Engineer: The target is 16S rRNA aminocarboxypropyltransferase from the TACK group.

Target sequence: MLGKLRLYVYCLGEDDPAKCTALKLSRFGLAIKLKHKYEIPKKAVLLNPFSEKILTVRDKEIVEKFGVVAVDCSWKKVKETFSKKFKAENRRLPLLVPANPINYGHLGMLSSLEALAATLYIVNFKKEAKKLLSLYKWGQTFLNLNRNLLKEYSRVEDQNKILQIEKEYFKI

Starting minibinder sequence: MKLYILMMKSRKKPIWYFLVLDEDLRILSNPDNLPYADTGDLDEAVEQAKEIASKEYGVPKENVIKQKKQQEID

A model of the two together, with the target as the first chain:
């Protein structure tokens, strides 16, 4: 994988060819594709848009030791998918602008590749995040669109400061 | 209906790009081909961006709200 870092994608709809980012990550050996809930590492960070706990730099050790899980589902099914909390270290990513030109819908609605790369970037595995993003031309667009946000998020340990940054950029 | 704009200063050109969001934080402008104001001055760019968004989405200009902070891009 990316040195010692373990990245996982839990895939719910295996027949959907539009799930290119998860499949491409798996084909390039950058992430491990999971089909069953029991395969999810219970100590890893799991990216959950409904988590009250927000990913911060303080999660670097968990990411390094136990890895990161993205759940690959359509955003239409996201509420159903997360209606029962997964057995892992659930974290919400700080708000970011999606860059994938095929499906830009909503602030914070990232592809699996974007979500994993953002996690690595925020916990200061920036070289590894850039390697993931290099798989697509819009990967540089993601960094450009989120330049100041990613920089600010990666510098703070307190999730209350993450909330402050989000409010200053997005009036939420 | 209100719209929100996030101004993004170009590091390469004397222009400001902007991202348009609705009240539900849906992205209305294409992030891969952002609209822009043809001026390097922020106050002028905000006024141009409000006019562009108002015309494009049919929203009164006073209902197009600038987000507090801005990004850099490029």
């Amino acid at each position: 994988m990316l040195g010692k870092l373990r990245l996982y994608v839990y895939c719910l709809g295996e027949d959907d060819p539009a799930k290119c980012t998860a499949l491409k990550l798996s084909r390039f050996g950058l992430a491990i594709k999971l089909k069953h809930k029991y395969e999810i590492p219970k100590k890893a960070v799991l990216l959950n848009p409904f988590s009250e706990k927000i990913l911060t730099v303080r999660d670097k050790e968990i990411v390094e030791k136990f890895g990161v899980v993205a759940v690959d589902c359509s955003w239409k099914k996201v509420k159903e998918t997360f209606s029962k909390k997964f057995k892992a270290e659930n974290r919400r990513l700080p708000l970011l602008v999606p860059a994938n030109p095929i499906n830009y819908g909503h602030l914070g609605m990232l592809s699996s590749l974007e979500a994993l790369a953002a996690t690595l970037y925020i916990v200061n595995f920036k070289k590894e995040a850039k390697k993931l993003l290099s798989l697509y031309k819009w990967g540089q667009t993601f960094l450009n669109l989120n330049r100041n946000l990613l920089k600010e998020y990666s510098r703070v340990e307190d999730q209350n400061k993450i909330l402050q940054i989000e409010k200053e950029y997005f009036k939420i | 209906m209100k719209l929100y704009i996030l101004m993004m200063k170009s590091r390469k050109k004397p222009i400001w790009y902007f991202l348009v969001l609705d009240e539900d934080l849906r992205i209305l402008s294409n992030p891969d081909n952002l609209p822009y104001a043809d001026t390097g001055d922020l106050d002028e760019a905000v006024e141009q961006a409000k006019e562009i968004a108002s015309k494009e989405y049919g929203v009164p200009k006073e209902n197009v709200i600038k987000q507090k902070k801005q990004q850099e891009i490029d």

All structures and binding outcomes discussed here are computed predictions, not measurements.

The first trial is D74E, in a binder loop where the aspartate only grazes target N144 and R147. What happens?

Analyst: It ranks about the same as the start, so the change is not kept. E74 forms a salt bridge with target R147, and its backbone hydrogen bonds to target N144. A charge pair at the end of a chain may be too mobile to add much.

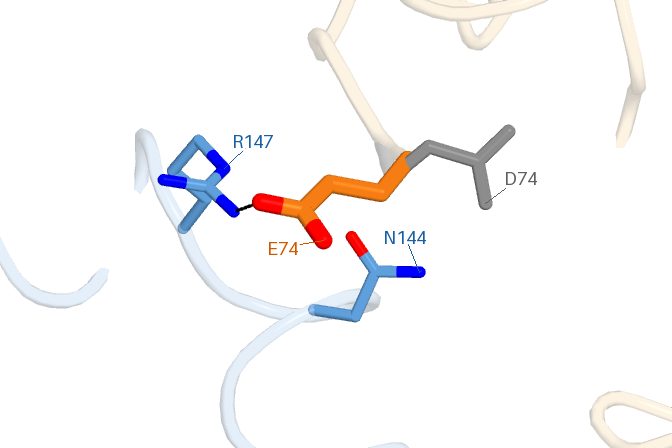
D74E is shown with target N144 and R147, with the old side chain gray, the new one orange and target residues blue. Here and below, any dashes link polar atoms that lie close in one sampled model; some don't hold up in repeat predictions, and the text doesn't count them.

Engineer: Binder Q71, on strand 4, hydrogen bonds to the target backbone at L145, N148 and L149, and rests against N146, N148, L149 and Y169. How does Q71R fare?

Analyst: It ranks far lower, and Q71 stays. The binder cannot be placed reliably, so its new contacts are unknown. Glutamine's neutral amide can both donate and accept hydrogen bonds, and the longer, charged arginine probably cannot match that fit.

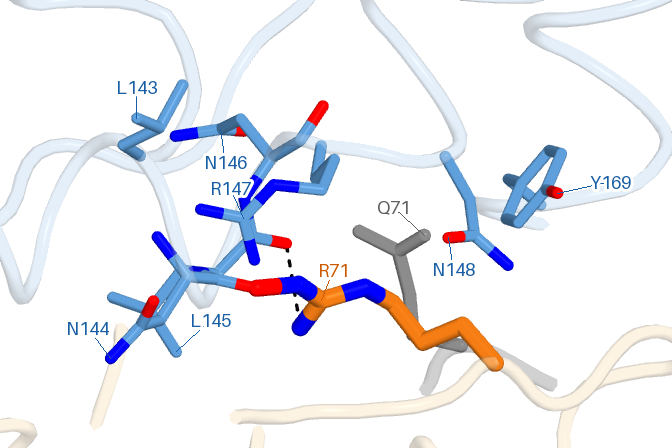
Q71R is shown with target residues L143 through N148 and Y169.

Engineer: Binder loop residue K69 forms salt bridges with target E152 and E168, shares a backbone hydrogen bond with E168, and lies against E168 and Y169. What about K69H?

Analyst: That ranks far lower and is dropped. Histidine still touches target E168 and Y169 and hydrogen bonds to E168, but both salt bridges and the backbone pairing disappear. A shorter, mostly neutral side chain seems poorly suited to this acidic patch.

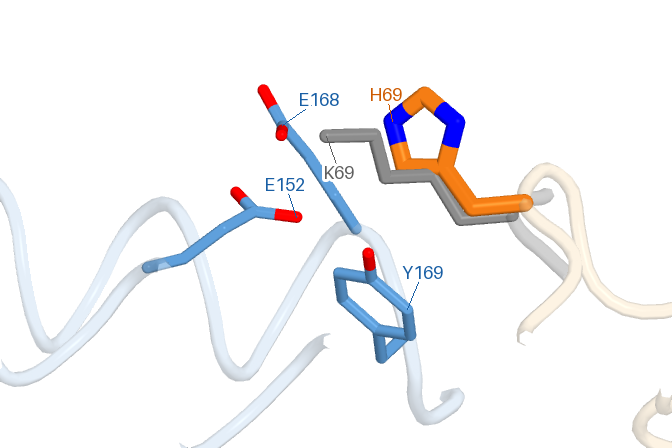
K69H is shown with target E152, E168 and Y169.

Engineer: On binder strand 2, L21 only brushes target F170. What does L21W do?

Analyst: It ranks higher and becomes the best design so far. W21 packs against target L107 and F170. Elsewhere, binder K68 gains a salt bridge with target E168, while binder Q67 loses its hydrogen bond to the target F170 backbone. The large ring likely covers hydrophobic surface that leucine could hardly reach.

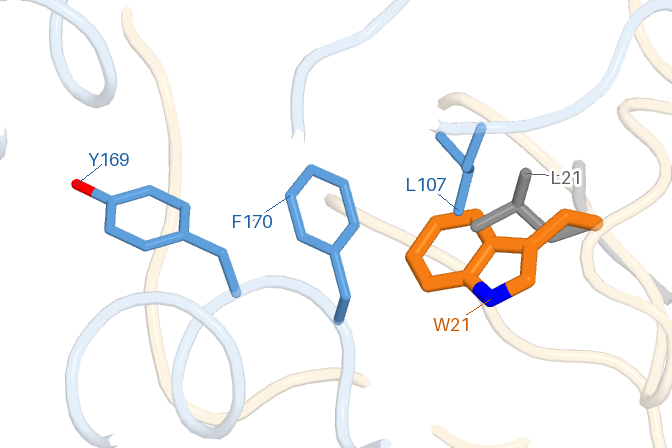
L21W is shown with target L107, Y169 and F170.

Engineer: In that design, binder loop residue I27 sits against target P98, G105, H106 and L107, with a backbone-to-backbone hydrogen bond to G105. How does I27W compare?

Analyst: The design ranks far lower, so I27 remains. Tryptophan keeps the backbone bond but trades target P98 for V97 and Y104, and binder P31 loses contact with target L145. The extra bulk may displace a loop that already fits closely.

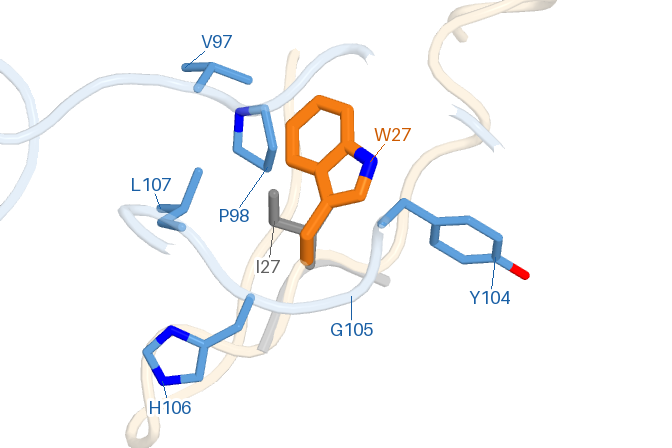
I27W is shown with target V97, P98 and Y104 through L107.

Engineer: Binder L19, on strand 2, contacts target V97. What comes of L19K?

Analyst: It ranks far lower than the best design so far and is discarded. No dependable binding arrangement emerges, so I can only infer the cause: putting a charge against nonpolar valine would mean shedding water with nothing to compensate.

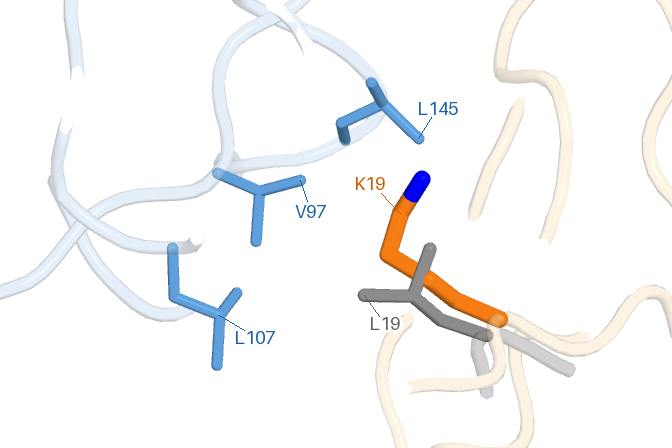
L19K is shown with target V97, L107 and L145.

Engineer: Binder I73, on strand 4, leans on target N144. And I73M?

Analyst: The ranking is essentially unchanged, and I73 stays. Methionine reaches target L145 as well as N144. Binder Q71 also gains packing against target L145 but loses it against L149 and Y169, so the gains and losses may cancel.

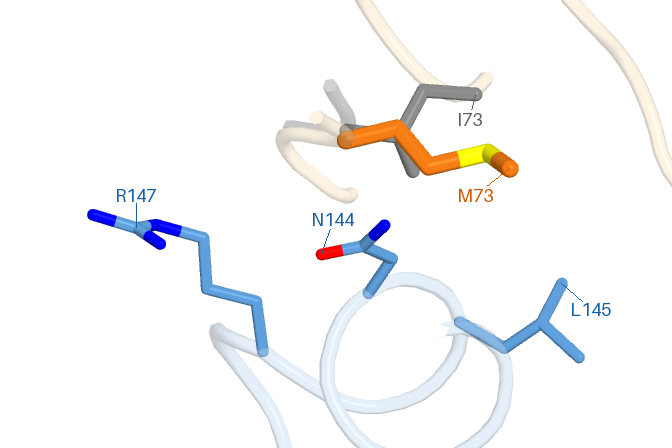
I73M is shown with target N144, L145 and R147.

Engineer: W21M+R26H changes two binder residues. W21 on strand 2 touches target L107 and F170, and loop residue R26 touches target H106. What is the result?

Analyst: Together they rank lower, and neither is kept. M21 retains target F170 but loses L107, while H26 still meets target H106. Binder I27 also loses target L107, and binder K68 loses its backbone bond with target E168. Removing the broad ring is a plausible cause, but this trial does not separate the two changes.

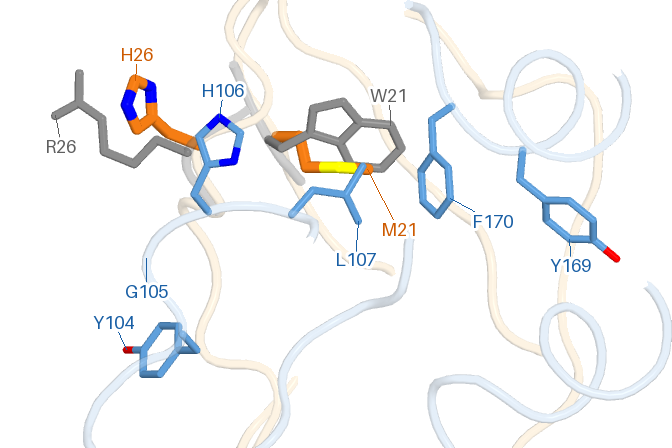
W21M+R26H is shown with target Y104 through L107, Y169 and F170.

Engineer: K69E returns to the binder loop lysine that pairs with target E152 and E168. Where does it rank?

Analyst: Far lower, so lysine stays. E69 keeps only a faint contact with target Y169. Binder K68 picks up a salt bridge with target E152, but binder P31 and Q71 lose interactions with target L145. Repulsion between the acids probably pushes the loop into a different arrangement.

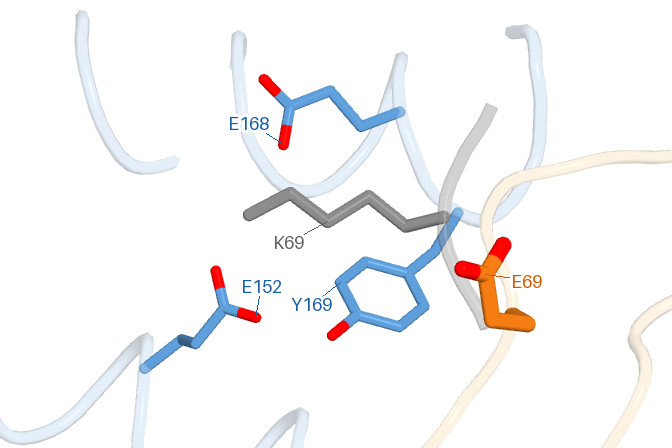
K69E is shown with target E152, E168 and Y169.

Engineer: What about K69T, which puts a small, neutral residue in place of that same salt-bridging lysine?

Analyst: This ranks lower and is also set aside. Threonine still lies against target E168 and Y169, without the salt bridges or backbone bond. It avoids charge repulsion, though that cannot fully explain the milder drop, since mostly neutral histidine ranks far lower. Packing alone appears insufficient here.

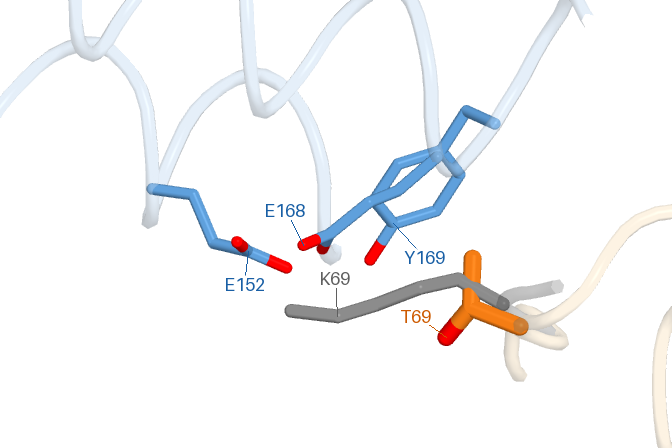
K69T is shown with target E152, E168 and Y169.

Engineer: Binder L6, on strand 1, contacts target Y169. Binder loop residue R11 lies against target R147, bringing two positive charges together. How does L6D+R11H do?

Analyst: The pair ranks far lower and is not carried forward. D6 has no lasting target contact, H11 only skims target R147, and binder K68 loses its backbone bond and salt bridge with target E168. Losing leucine's hydrophobic packing may outweigh any relief from repulsion, although either change could be responsible.

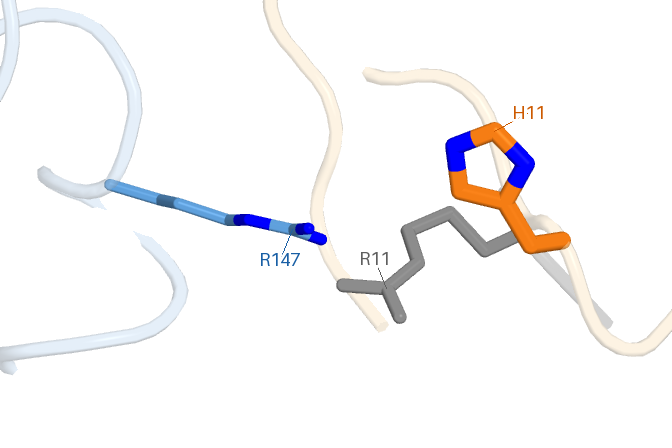
R11H is shown with target R147.

Engineer: At the binder's tail, I73 rests on target N144, while D74 lightly touches target N144 and R147. What happens with I73S+D74P?

Analyst: The result ranks far lower, so both are dropped. S73 makes no steady contact, and P74 takes over packing against target N144. Binder K68 loses its salt bridge, but new contacts form with target F170, K171 and I172, so the contacts do not readily explain the drop. Serine and proline might destabilize the end of strand 4.

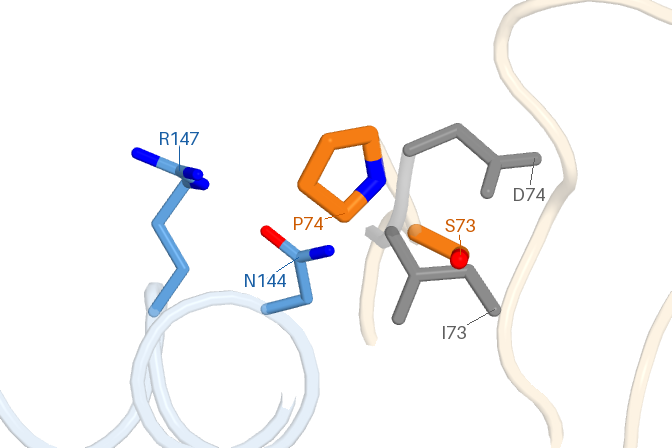
I73S+D74P is shown with target N144 and R147.

Engineer: K69D places a short acid where the binder's lysine bridges target E152 and E168. How does that turn out?

Analyst: It ranks far lower, and K69 is retained. Aspartate preserves the backbone bond to target E168 and the packing against E168 and Y169, but its negative charge now sits near both target glutamates. Every replacement tried here loses the salt bridges and ranks lower, which suggests that positive charge is what this position needs.

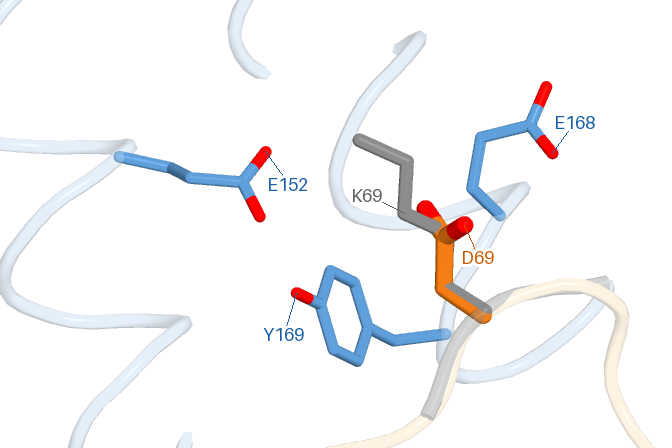
K69D is shown with target E152, E168 and Y169.

Engineer: Binder loop residue D24 hydrogen bonds through its backbone to target H106. What is the effect of D24N?

Analyst: It ranks about level with the best design so far, which stays as it is. N24 loses the hydrogen bond and has only marginal contact with target H106. Neither that bond nor the negative charge seems to matter much.

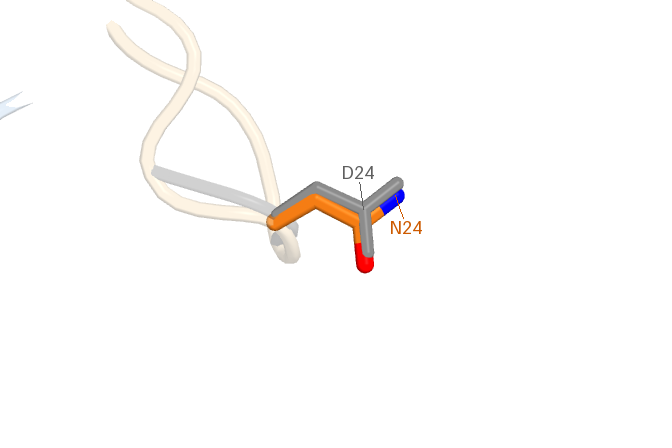
D24N is shown with no target residue close enough to be drawn.

Engineer: Binder loop residue Q70 scarcely reaches target N148 and Y169, and binder I73 on strand 4 meets target N144. What about Q70R+I73H?

Analyst: There is no real shift in rank, and the pair is not adopted. R70 remains just as peripheral, and H73 still contacts target N144. Both positions seem to tolerate these changes. Binder K69 loses its salt bridge with target E168 but keeps the one with E152, so one bridge may suffice in this setting.

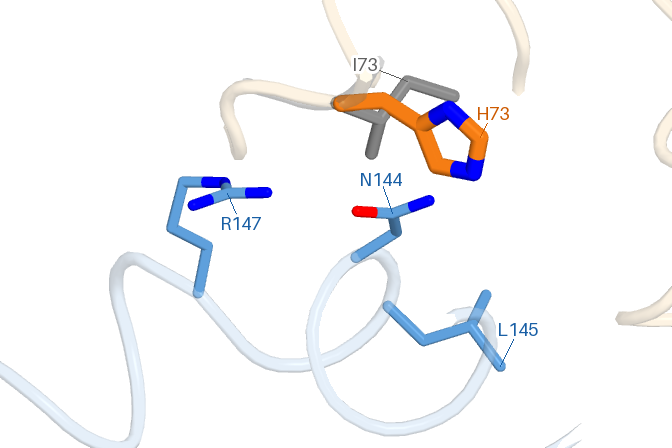
I73H is shown with target N144, L145 and R147.

Engineer: Binder M8, on strand 1, touches target L145. Binder loop residue L25 packs against target L107 and shares a backbone hydrogen bond with it. How does M8Y+L25G fare?

Analyst: This combination ranks higher and becomes the best design so far. Y8 keeps the contact with target L145 and adds a hydrogen bond to its backbone. G25 gives up packing against target L107 but preserves the backbone bond, and binder K68 loses its salt bridge with target E168. Tyrosine's hydroxyl may add an anchor, or glycine may relax the loop, but neither change is tested alone.

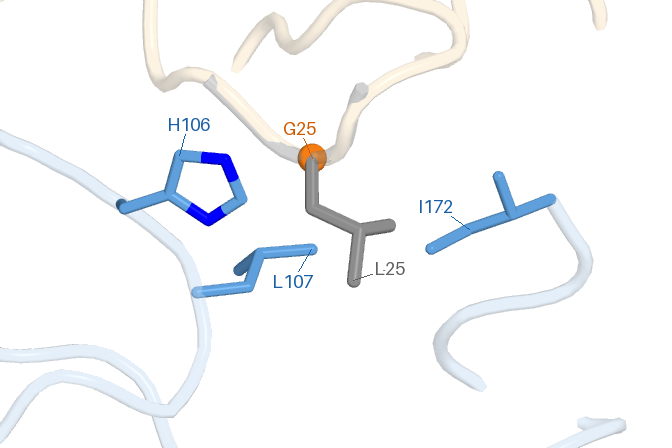
L25G is shown with target H106, L107 and I172.

Engineer: Which design is best overall?

Analyst: The one carrying M8Y+L21W+L25G. It ranks far higher than the start, and its interface is predicted with confidence.

Its sequence is: MKLYILMYKSRKKPIWYFLVWDEDGRILSNPDNLPYADTGDLDEAVEQAKEIASKEYGVPKENVIKQKKQQEID

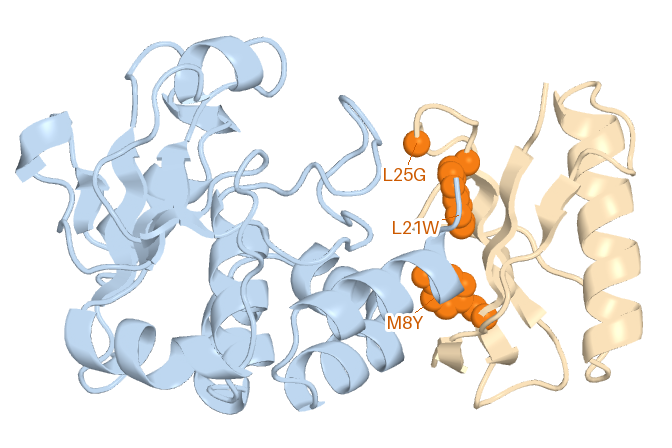
The whole final complex is shown with the target pale blue, the binder pale orange and the side chains that differ from the start as orange spheres.

Engineer: What does this target want from a binder?

Analyst: The predictions favor two polar anchors: lysine at binder position 69, facing target E152 and E168, and glutamine at binder position 71, bonding to the target backbone between L145 and L149.

They also favor hydrophobic side chains sized to each site. Binder W21 spans target L107 and F170, binder L19 covers target V97, and binder I27 fits between target P98 and the G105 to L107 loop. Binder L6 against target Y169, binder Y8 against target L145 and binder G25 beside target L107 belong to the favored design too, though their support comes from paired changes.

For predicted binding, avoid neutral or acidic replacements at binder position 69, arginine at 71, lysine at 19 and a bulky ring at 27. Binder positions 24, 70, 73 and 74 accept some variation without improving the rank, but serine at 73 together with proline at 74 is strongly disfavored.